Mutations in a nanobody directed at a bacterial DUF1064 domain-containing protein

Target, the DUF1064 domain-containing protein: MRIRKGKARARRVPGTMNKTEQAYNEVLQTRLEAGELLSVKFEPMKLRLADRTFYEPDFLVVLSNGEMEFHEVKGRPGQGPGGWMDDARVKIKVAAKEYWEYHFVGVSKLPRDGGWKVERF

Starting nanobody (VHH): EVQLLESGGGLVQAGDSLRLSCAASGRTEDTYAMGWFRQAPGKEREFVAAIVVGSGITYYADSVKGRFTISRDNAKNTVYLQMNSLKPEDTAIYYCAATDYIYPDKVEQLSRYQYWGQGTQVTVSS

Predicted starting complex, target first:
Amino acid sequence: MRIRKGKARARRVPGTMNKTEQAYNEVLQTRLEAGELLSVKFEPMKLRLADRTFYEPDFLVVLSNGEMEFHEVKGRPGQGPGGWMDDARVKIKVAAKEYWEYHFVGVSKLPRDGGWKVERF
Amino acid sequence: EVQLLESGGGLVQAGDSLRLSCAASGRTEDTYAMGWFRQAPGKEREFVAAIVVGSGITYYADSVKGRFTISRDNAKNTVYLQMNSLKPEDTAIYYCAATDYIYPDKVEQLSRYQYWGQGTQVTVSS
């Protein structure tokens, strides 16, 4: 698997969470402590979708039943429930088909109540 | 949108068992958790049990721990509440609920659930 340099990350320091990812990581840590999850890893790998096209999920989550999910965090105040950019949604859908061995989950922070909307691909 | 349909309610005697079912239909793939709530005459709706989809982790109100068991058949999108050692104080309308949202630490709060069934009556006579 060739990794590195898929989606544009030129403005970010690799391996550091933005504020929205940090907020979701706190949710994942609570689920880990509750026994819902076995492990959580931030930026676990890049998934090749096509030549020179990669998708880097924000988190790899292992559920207590052993199933593995990639979680993608979107917290931008964009229009539409969840605030997803169009190209991000396309990449998740392609990844979910190409990497059917895993589950792909999008999570979007709700503006006022601290909850996170779940969307499965 | 998700539709929930409860079944299995009825009249039983104290000490009996009863199994409730809640069939979910519609767009169920995004569901994070499903649960049971109940409302006795003259009281507010209260939490009974919940199950997190996928992980299978369960939560129970203290009043039902050890007597009630929640479970889920993922293939049928159906949640069950096995109620053993029923008491007259378990008499209530039992409601199934579901949510597409993850809220840390608050699975027992009614405000977390967006989808509700119409309820099934459970009556436990002494």
């Amino acid at each position: 698997m060739r990794i590195r340099k898929g989606k544009a990350r030129a403005r970010r320091v690799p391996g550091t969470m933005n504020k929205t990812e940090q907020a979701y990581n706190e949710v994942l840590q609570t689920r880990l402590e509750a026994g819902e999850l076995l492990s959580v890893k931030f930026e676990p790998m890049k998934l090749r979708l096509a030549d020179r096209t990669f998708y880097e999920p924000d988190f790899l989550v292992v559920l207590s039943n052993g199933e593995m999910e990639f979680h993608e965090v979107k917290g931008r105040p964009g229009q539409g429930p969840g605030g997803w950019m169009d190209d991000a949604r396309v990449k998740i859908k392609v990844a979910a088909k190409e990497y059917w061995e895993y589950h792909f989950v999008g999570v979007s922070k709700l503006p006022r109540d601290g909850g996170w909307k779940v969307e499965r691909f | 949108e998700v539709q929930l349909l409860e079944s299995g309610g009825g009249l039983v005697q104290a000490g009996d068992s009863l199994r409730l079912s809640c069939a979910a239909s519609g767009r169920t793939e995004d569901t994070y958790a499903m649960g049971w709530f109940r409302q006795a005459p003259g009281k507010e709706r209260e939490f009974v049990a919940a199950i997190v989809v996928g992980s299978g982790i369960t939560y129970y109100a203290d009043s039902v721990k050890g007597r009630f068991t929640i479970s889920r058949d993922n293939a049928k999108n159906t949640v069950y509440l096995q109620m053993n050692s029923l008491k007259p104080e378990d008499t209530a309308i039992y409601y199934c609920a579901a949510t597409d949202y993850i809220y840390p630490d608050k699975v027992e709060q009614l405000s977390r659930y967006q989808y509700w069934g119409q309820g099934t009556q459970v009556t436990v006579s002494s």

The site centers on the target's C-terminal strand, G114 to R120. From the nanobody's CDR3, D100 and I102 form backbone hydrogen bonds with this strand, while Y101 and Y103 lie against it. CDR1 meets the end of the strand, and CDR2 covers target loops around E36 and N65. Both chains are numbered sequentially, without an antibody scheme.

All structures and changes in binding described here are computed predictions; none is measured. Each variant is built on and compared with the incumbent, the best design so far. Mutations always refer to the nanobody.

Variant 1 combines D30→Y in CDR1 with Y101→S in CDR3, and predicted affinity falls. D30 rests on target V118 and E119 and hydrogen-bonds to the R120 backbone, whereas tyrosine keeps only the E119 contact. Serine appears too small to replace the ring of Y101, which covers target L110, W116 and K117. The starting design remains the incumbent.

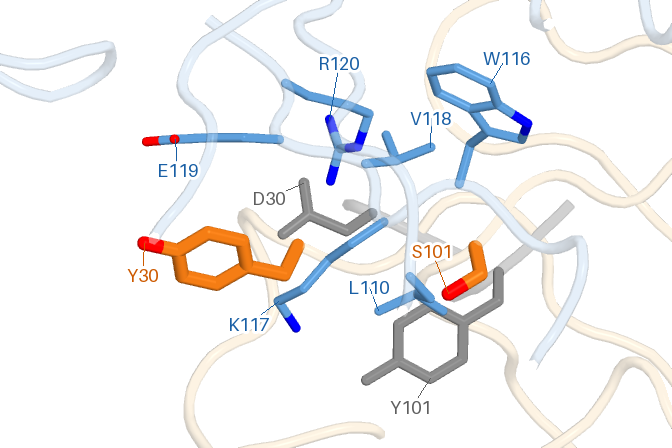
D30→Y and Y101→S beside target L110 and W116 to R120, with old side chains gray, new ones orange and target residues blue. The close-ups each come from a single predicted structure, whose polar contacts are dashed; only those that persist from model to model count as bonds in the text.

Variant 2, with E29→R in CDR1 and L110→P in CDR3, is predicted to stabilize the complex. E29 only grazes target R120, but arginine lies against that residue and hydrogen-bonds to its backbone, despite their shared charge. Nanobody position 110 makes no lasting target contact before or after, so R29 is the likelier contributor, although the pair is not separated. Both mutations are carried forward.

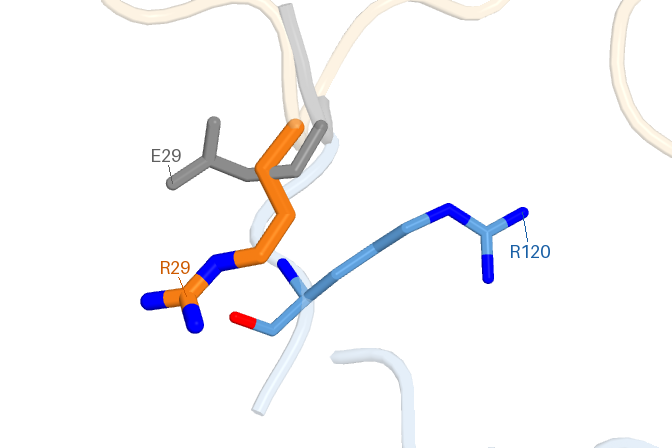
E29→R beside target R120.

In variant 3, V52→L in CDR2 and Y101→K in CDR3 raise predicted affinity. Lysine gives up the tyrosine's contact with target W116, keeps L110 and K117, and adds a salt bridge to D113. A hydrocarbon stem with a positive tip plausibly suits this mixed nonpolar and acidic patch. L52 sits against target E36 as valine did, and nanobody Y32 gains a hydrogen bond to target R31. This variant becomes the incumbent.

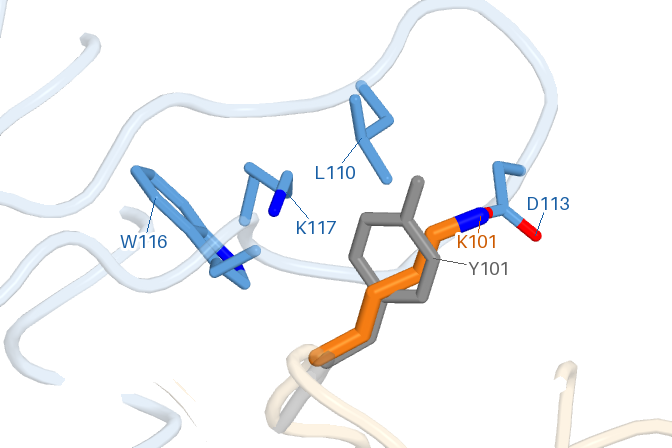
Y101→K with target L110, D113, W116 and K117.

Variant 4 introduces G54→S in CDR2 and K101→R in CDR3, and predicted affinity rises. Serine preserves the backbone hydrogen bond to target N65 and supplies a hydroxyl that bonds to R120. Arginine retains the bridge to target D113 and the L110 contact, though it leaves K117. The added hydrogen bond, the broader charged group of arginine, or both may be responsible. Both mutations are kept.

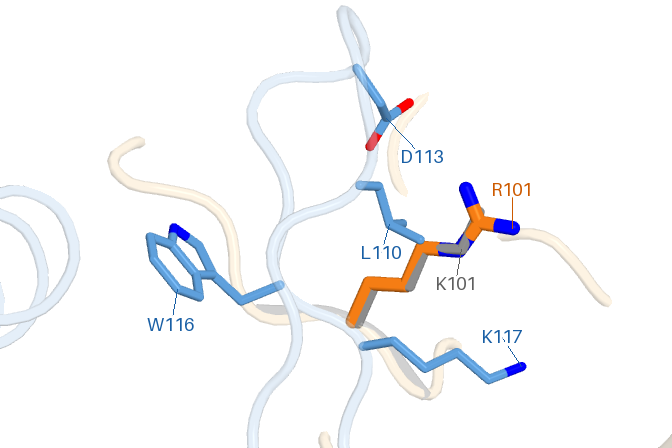
K101→R with target L110, D113, W116 and K117.

Variant 5, carrying D100→Q and R101→L in CDR3, is predicted to destabilize the complex. In the incumbent, D100 forms a salt bridge with target K117, next to the one between R101 and target D113. The neutral replacements lose both, which probably outweighs their retained backbone bond to target V118 and packing against L110. The incumbent stands.

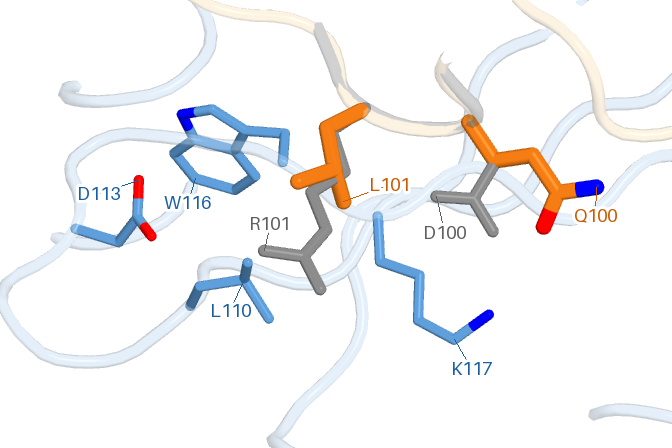
D100→Q and R101→L near target L110, D113, W116 and K117.

With D30→L in CDR1 and D100→Y in CDR3, predicted affinity falls sharply in variant 6. Larger, uncharged side chains replace the aspartates that engage the target's R120 backbone and K117 side chain. Losing those interactions is a possible cause, but the variant cannot be placed reliably on the target, so its contacts are unknown. Neither mutation is kept.

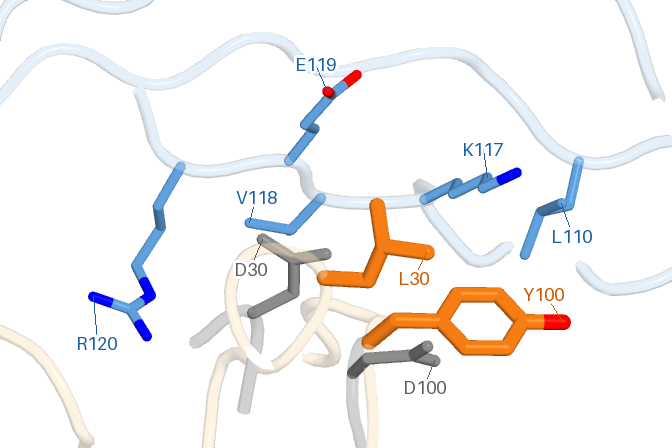
D30→L and D100→Y with target L110 and K117 to R120.

Variant 7 pairs R29→A with D30→F in CDR1 and is predicted to destabilize the complex greatly. Alanine makes a backbone hydrogen bond to target R120 but lacks arginine's packing there and its bond to F121. Phenylalanine touches target E119 while losing V118 and the aspartate's hydrogen bond. Main-chain bonding seems a poor substitute for these side-chain interactions, and the variant is set aside.

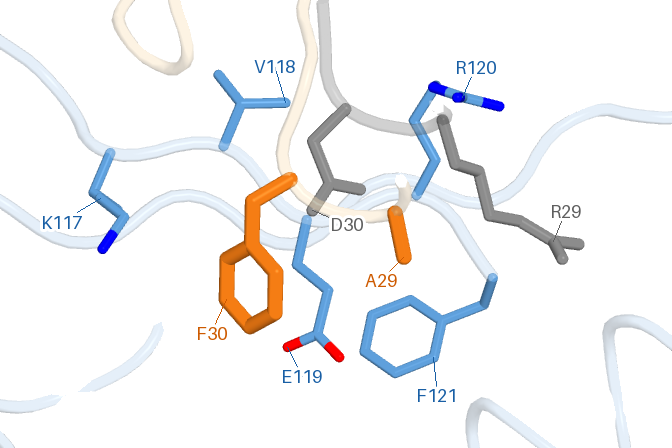
R29→A and D30→F along target K117 to F121.

In variant 8, the CDR3 mutations R101→K and Y103→S bring a steep fall in predicted affinity. Y103 normally hydrogen-bonds to target D113 and lies over G114 and G115, where the absence of side chains lets a ring approach the backbone. No dependable arrangement emerges for the variant. Because lysine at 101 serves well in variant 3, suspicion falls mainly on losing the tyrosine. The incumbent is unchanged.

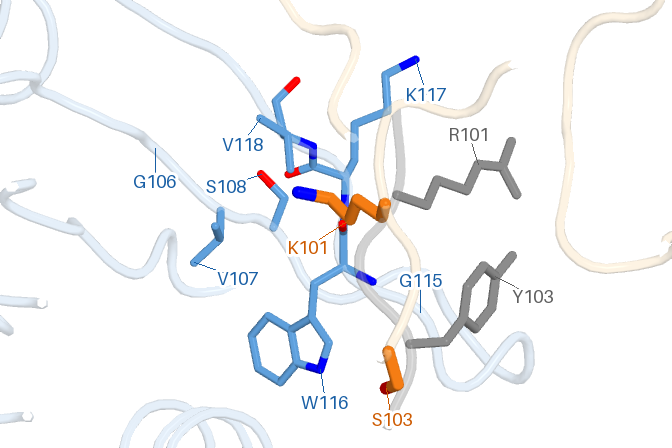
R101→K and Y103→S, with the variant laid onto the earlier design's pose, near target G106 to S108 and G115 to V118.

Variant 9 makes R101→Y and I102→F in CDR3, and predicted affinity falls markedly. Tyrosine contacts target L110 and K117 but cannot form the D113 salt bridge. Phenylalanine keeps the backbone bond to target W116, yet exchanges isoleucine's V118 contact for V27 and R31 on a helix. Nanobody Y32 loses its hold on target R31, perhaps crowded by the new ring. Both mutations are dropped.

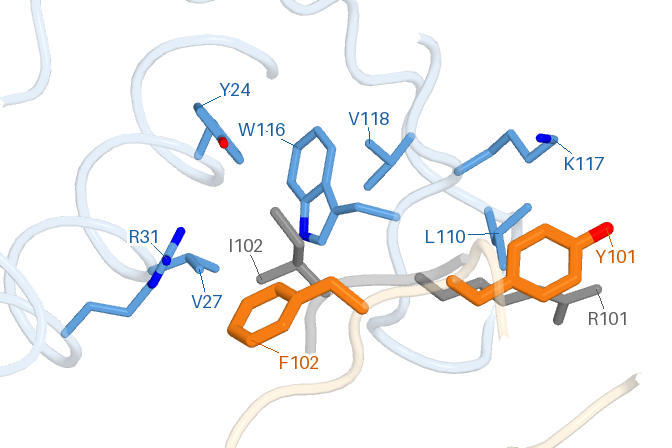
R101→Y and I102→F among target Y24, V27, R31, L110 and W116 to V118.

Y32→L in CDR1 and S54→N in CDR2 give variant 10, which is predicted to destabilize the complex strongly. Leucine settles on target V118, abandoning the tyrosine's packing and hydrogen bond with R31. Asparagine bonds to target E69 instead of R120. Nanobody R29 and D30 also lose their packing on the terminal strand, suggesting a wider loosening of CDR1. The incumbent stays.

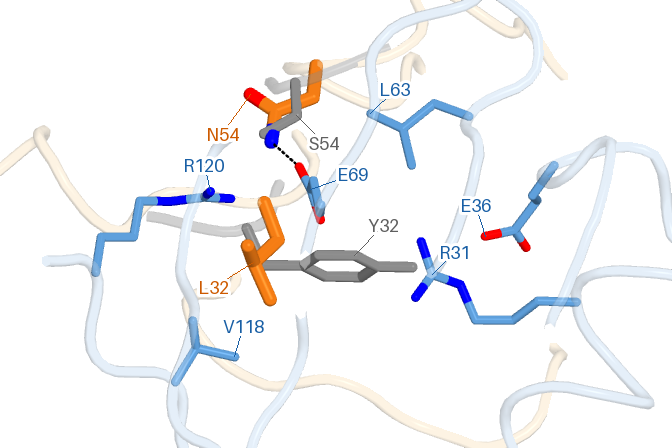
Y32→L and S54→N with target R31, E36, L63, E69, V118 and R120.

Variant 11 carries D30→Q in CDR1 and Y103→H in CDR3, and shows a large fall in predicted affinity. Glutamine is longer than aspartate and uncharged, while histidine may lack tyrosine's reach toward target D113. The modelled placement is too uncertain for contacts to explain the result, and the variant is not retained.

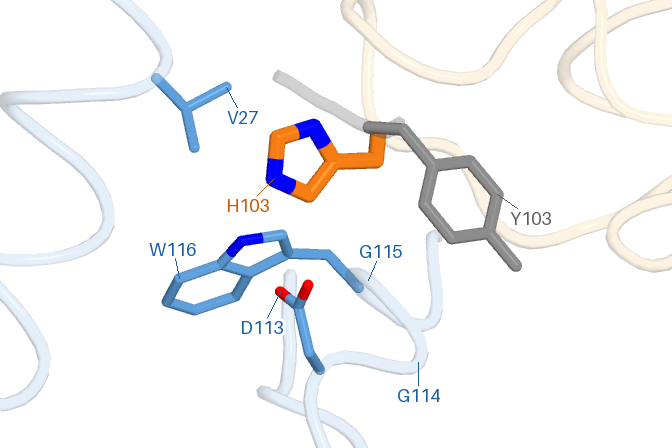
Y103→H near target V27 and D113 to W116.

In variant 12, D100→V and I102→E in CDR3 lower predicted affinity. Both backbone bonds to the strand survive, and glutamate even gains a salt bridge to target R31 and a hydrogen bond to Y24. However, the bridge to target K117 and isoleucine's packing on V118 disappear. The new polar contacts may not repay those losses and the cost of stripping water from a carboxylate. The incumbent holds.

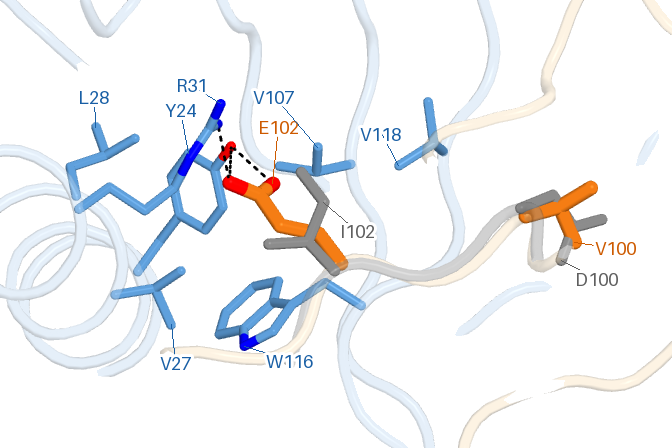
D100→V and I102→E among target Y24, V27, R31, W116 and V118.

Variant 13 joins R29→A in CDR1 to S55→L in CDR2, and predicted affinity falls steeply. Alanine scarcely reaches target R120 and loses arginine's bonds to the R120 and F121 backbone. Leucine keeps target L63 and adds E36, but the backbone bond from position 55 to target N65 is gone. Extra packing apparently fails to offset the missing hydrogen bonds, and neither mutation goes forward.

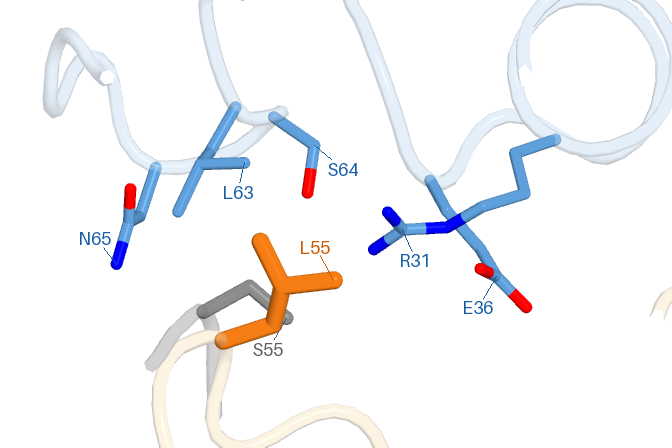
S55→L beside target R31, E36 and L63 to N65.

Variant 14, with Y32→I in CDR1 and D100→E in CDR3, is predicted to destabilize the complex. Isoleucine contacts target V118 in place of R31, as leucine does in variant 10. Glutamate keeps the negative charge and the backbone bond to target V118 but forms no bridge with K117, suggesting that length matters as well as charge. The incumbent is retained.

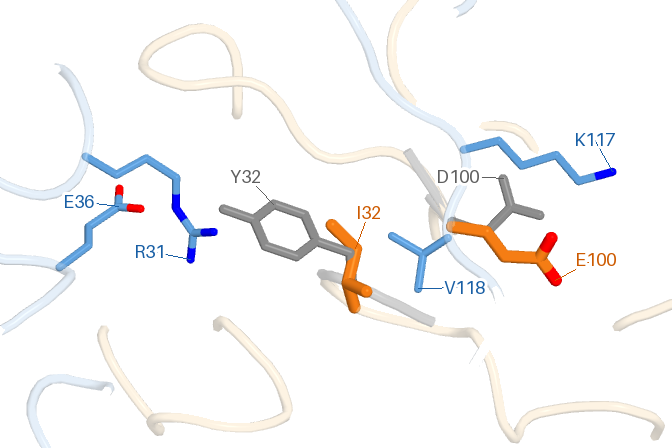
Y32→I and D100→E with target R31, E36, K117 and V118.

For variant 15, D30→E in CDR1 and D100→P in CDR3 lower predicted affinity substantially. Proline preserves the backbone bond to target V118 but forfeits the K117 salt bridge. E30 takes up that bridge while sitting close to the like charge of target E119, a likely source of repulsion. Positions 29 and 30 lose their bonds to the target's R120 backbone, and nanobody Y32 releases target R31. The variant is discarded.

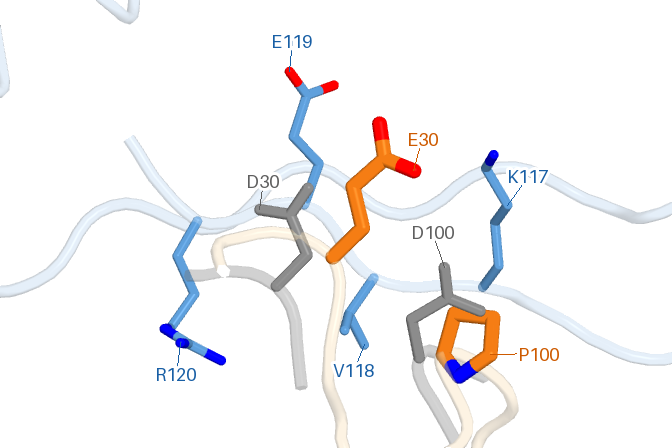
D30→E and D100→P along target K117 to R120.

Variant 16 alters CDR2 with S54→L and S55→Q, and predicted affinity falls. Leucine nestles against target L63, H103 and R120 but has no hydroxyl to bond with R120. Glutamine stays on target L63 and loses the backbone bond to N65. Added bulk seems worth less here than the hydrogen bonds it displaces, and the incumbent remains.

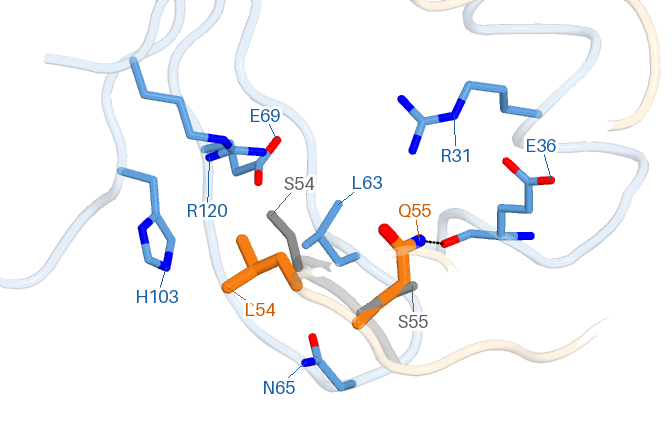
S54→L and S55→Q near target L63, N65, E69, H103 and R120.

In variant 17, I57→Y in CDR2 and Y103→A in CDR3 are predicted to destabilize the complex severely. The nanobody shifts on the target. Position 57 leaves target E36 and only brushes Q29, while position 103 leaves target D113 to G115 and only skims M17. Nanobody R101 also loses its salt bridge, consistent with one or both original residues helping to seat the binder. Neither mutation is adopted.

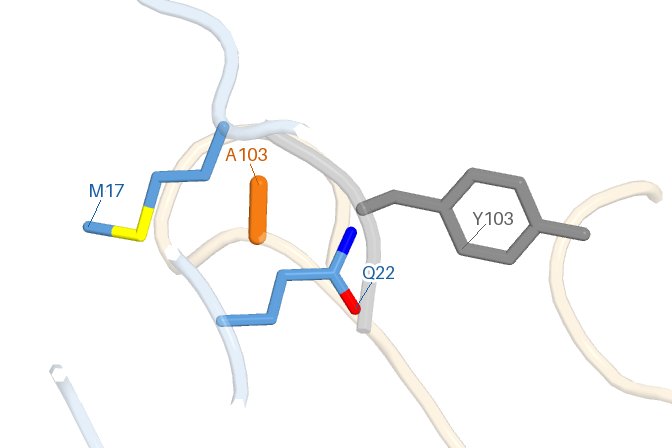
Y103→A, with the old binder laid onto the new pose, near target M17 and Q22.

Variant 18 combines D30→Y in CDR1 with R101→L in CDR3, and predicted affinity falls far below the incumbent's. The mutations remove the side chains that bond to the target's R120 backbone and D113, at opposite ends of the strand. That double loss may account for the result, but no trustworthy binding geometry is available to confirm it.

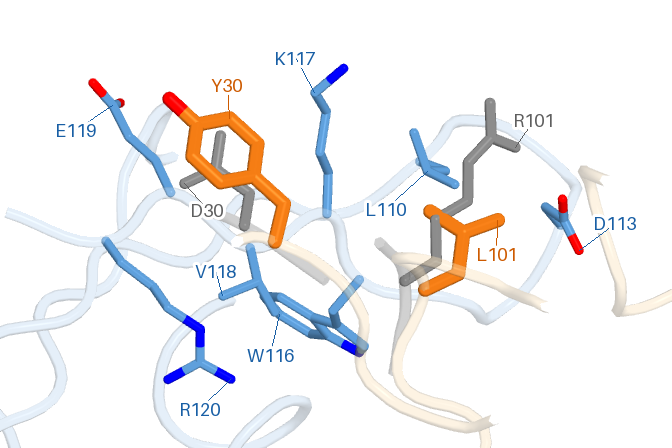
D30→Y and R101→L with target L110, D113 and W116 to R120.

The best design overall is variant 4, whose predicted affinity is far above that of the starting nanobody. Its net mutations are E29→R, V52→L, G54→S, Y101→R and L110→P.

Final sequence: EVQLLESGGGLVQAGDSLRLSCAASGRTRDTYAMGWFRQAPGKEREFVAAILVSSGITYYADSVKGRFTISRDNAKNTVYLQMNSLKPEDTAIYYCAATDRIYPDKVEQPSRYQYWGQGTQVTVSS

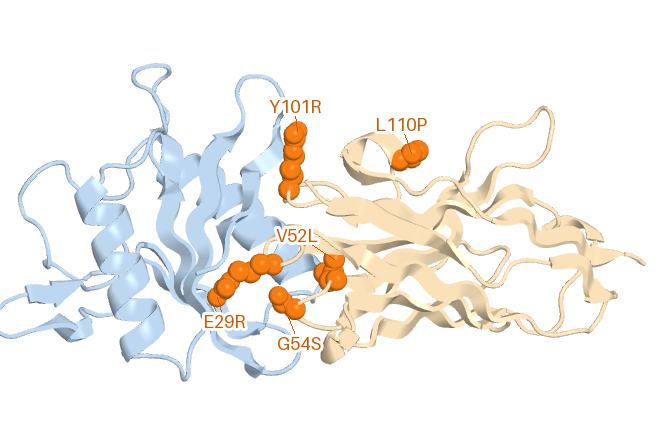
The whole final complex, with the target pale blue, the nanobody pale orange and side chains that differ from the start as orange spheres.

Because mutations come in pairs, preferences at single positions are inferences. The predictions favor a CDR3 that pairs its backbone with target W116 and V118 and reinforces that pairing with matched side chains. These are a short acid at 100 for target K117, a long cation at 101 for target L110 and D113, a branched hydrophobic residue at 102 for target V118, and tyrosine at 103 over target D113 to G115. In CDR1 they favor arginine at 29 and aspartate at 30 against the end of the strand, with tyrosine at 32 for target R31. In CDR2 they favor small serines at 54 and 55, while L52, I57 and Y59 meet target E36.

The predictions disfavor replacing nanobody D30, D100 or Y103, even with similar residues, as well as shortening R29, removing the charge at 101, or placing an aromatic or acidic group at 102. Across the site, they weigh against giving up an established hydrogen bond or salt bridge for extra hydrophobic bulk.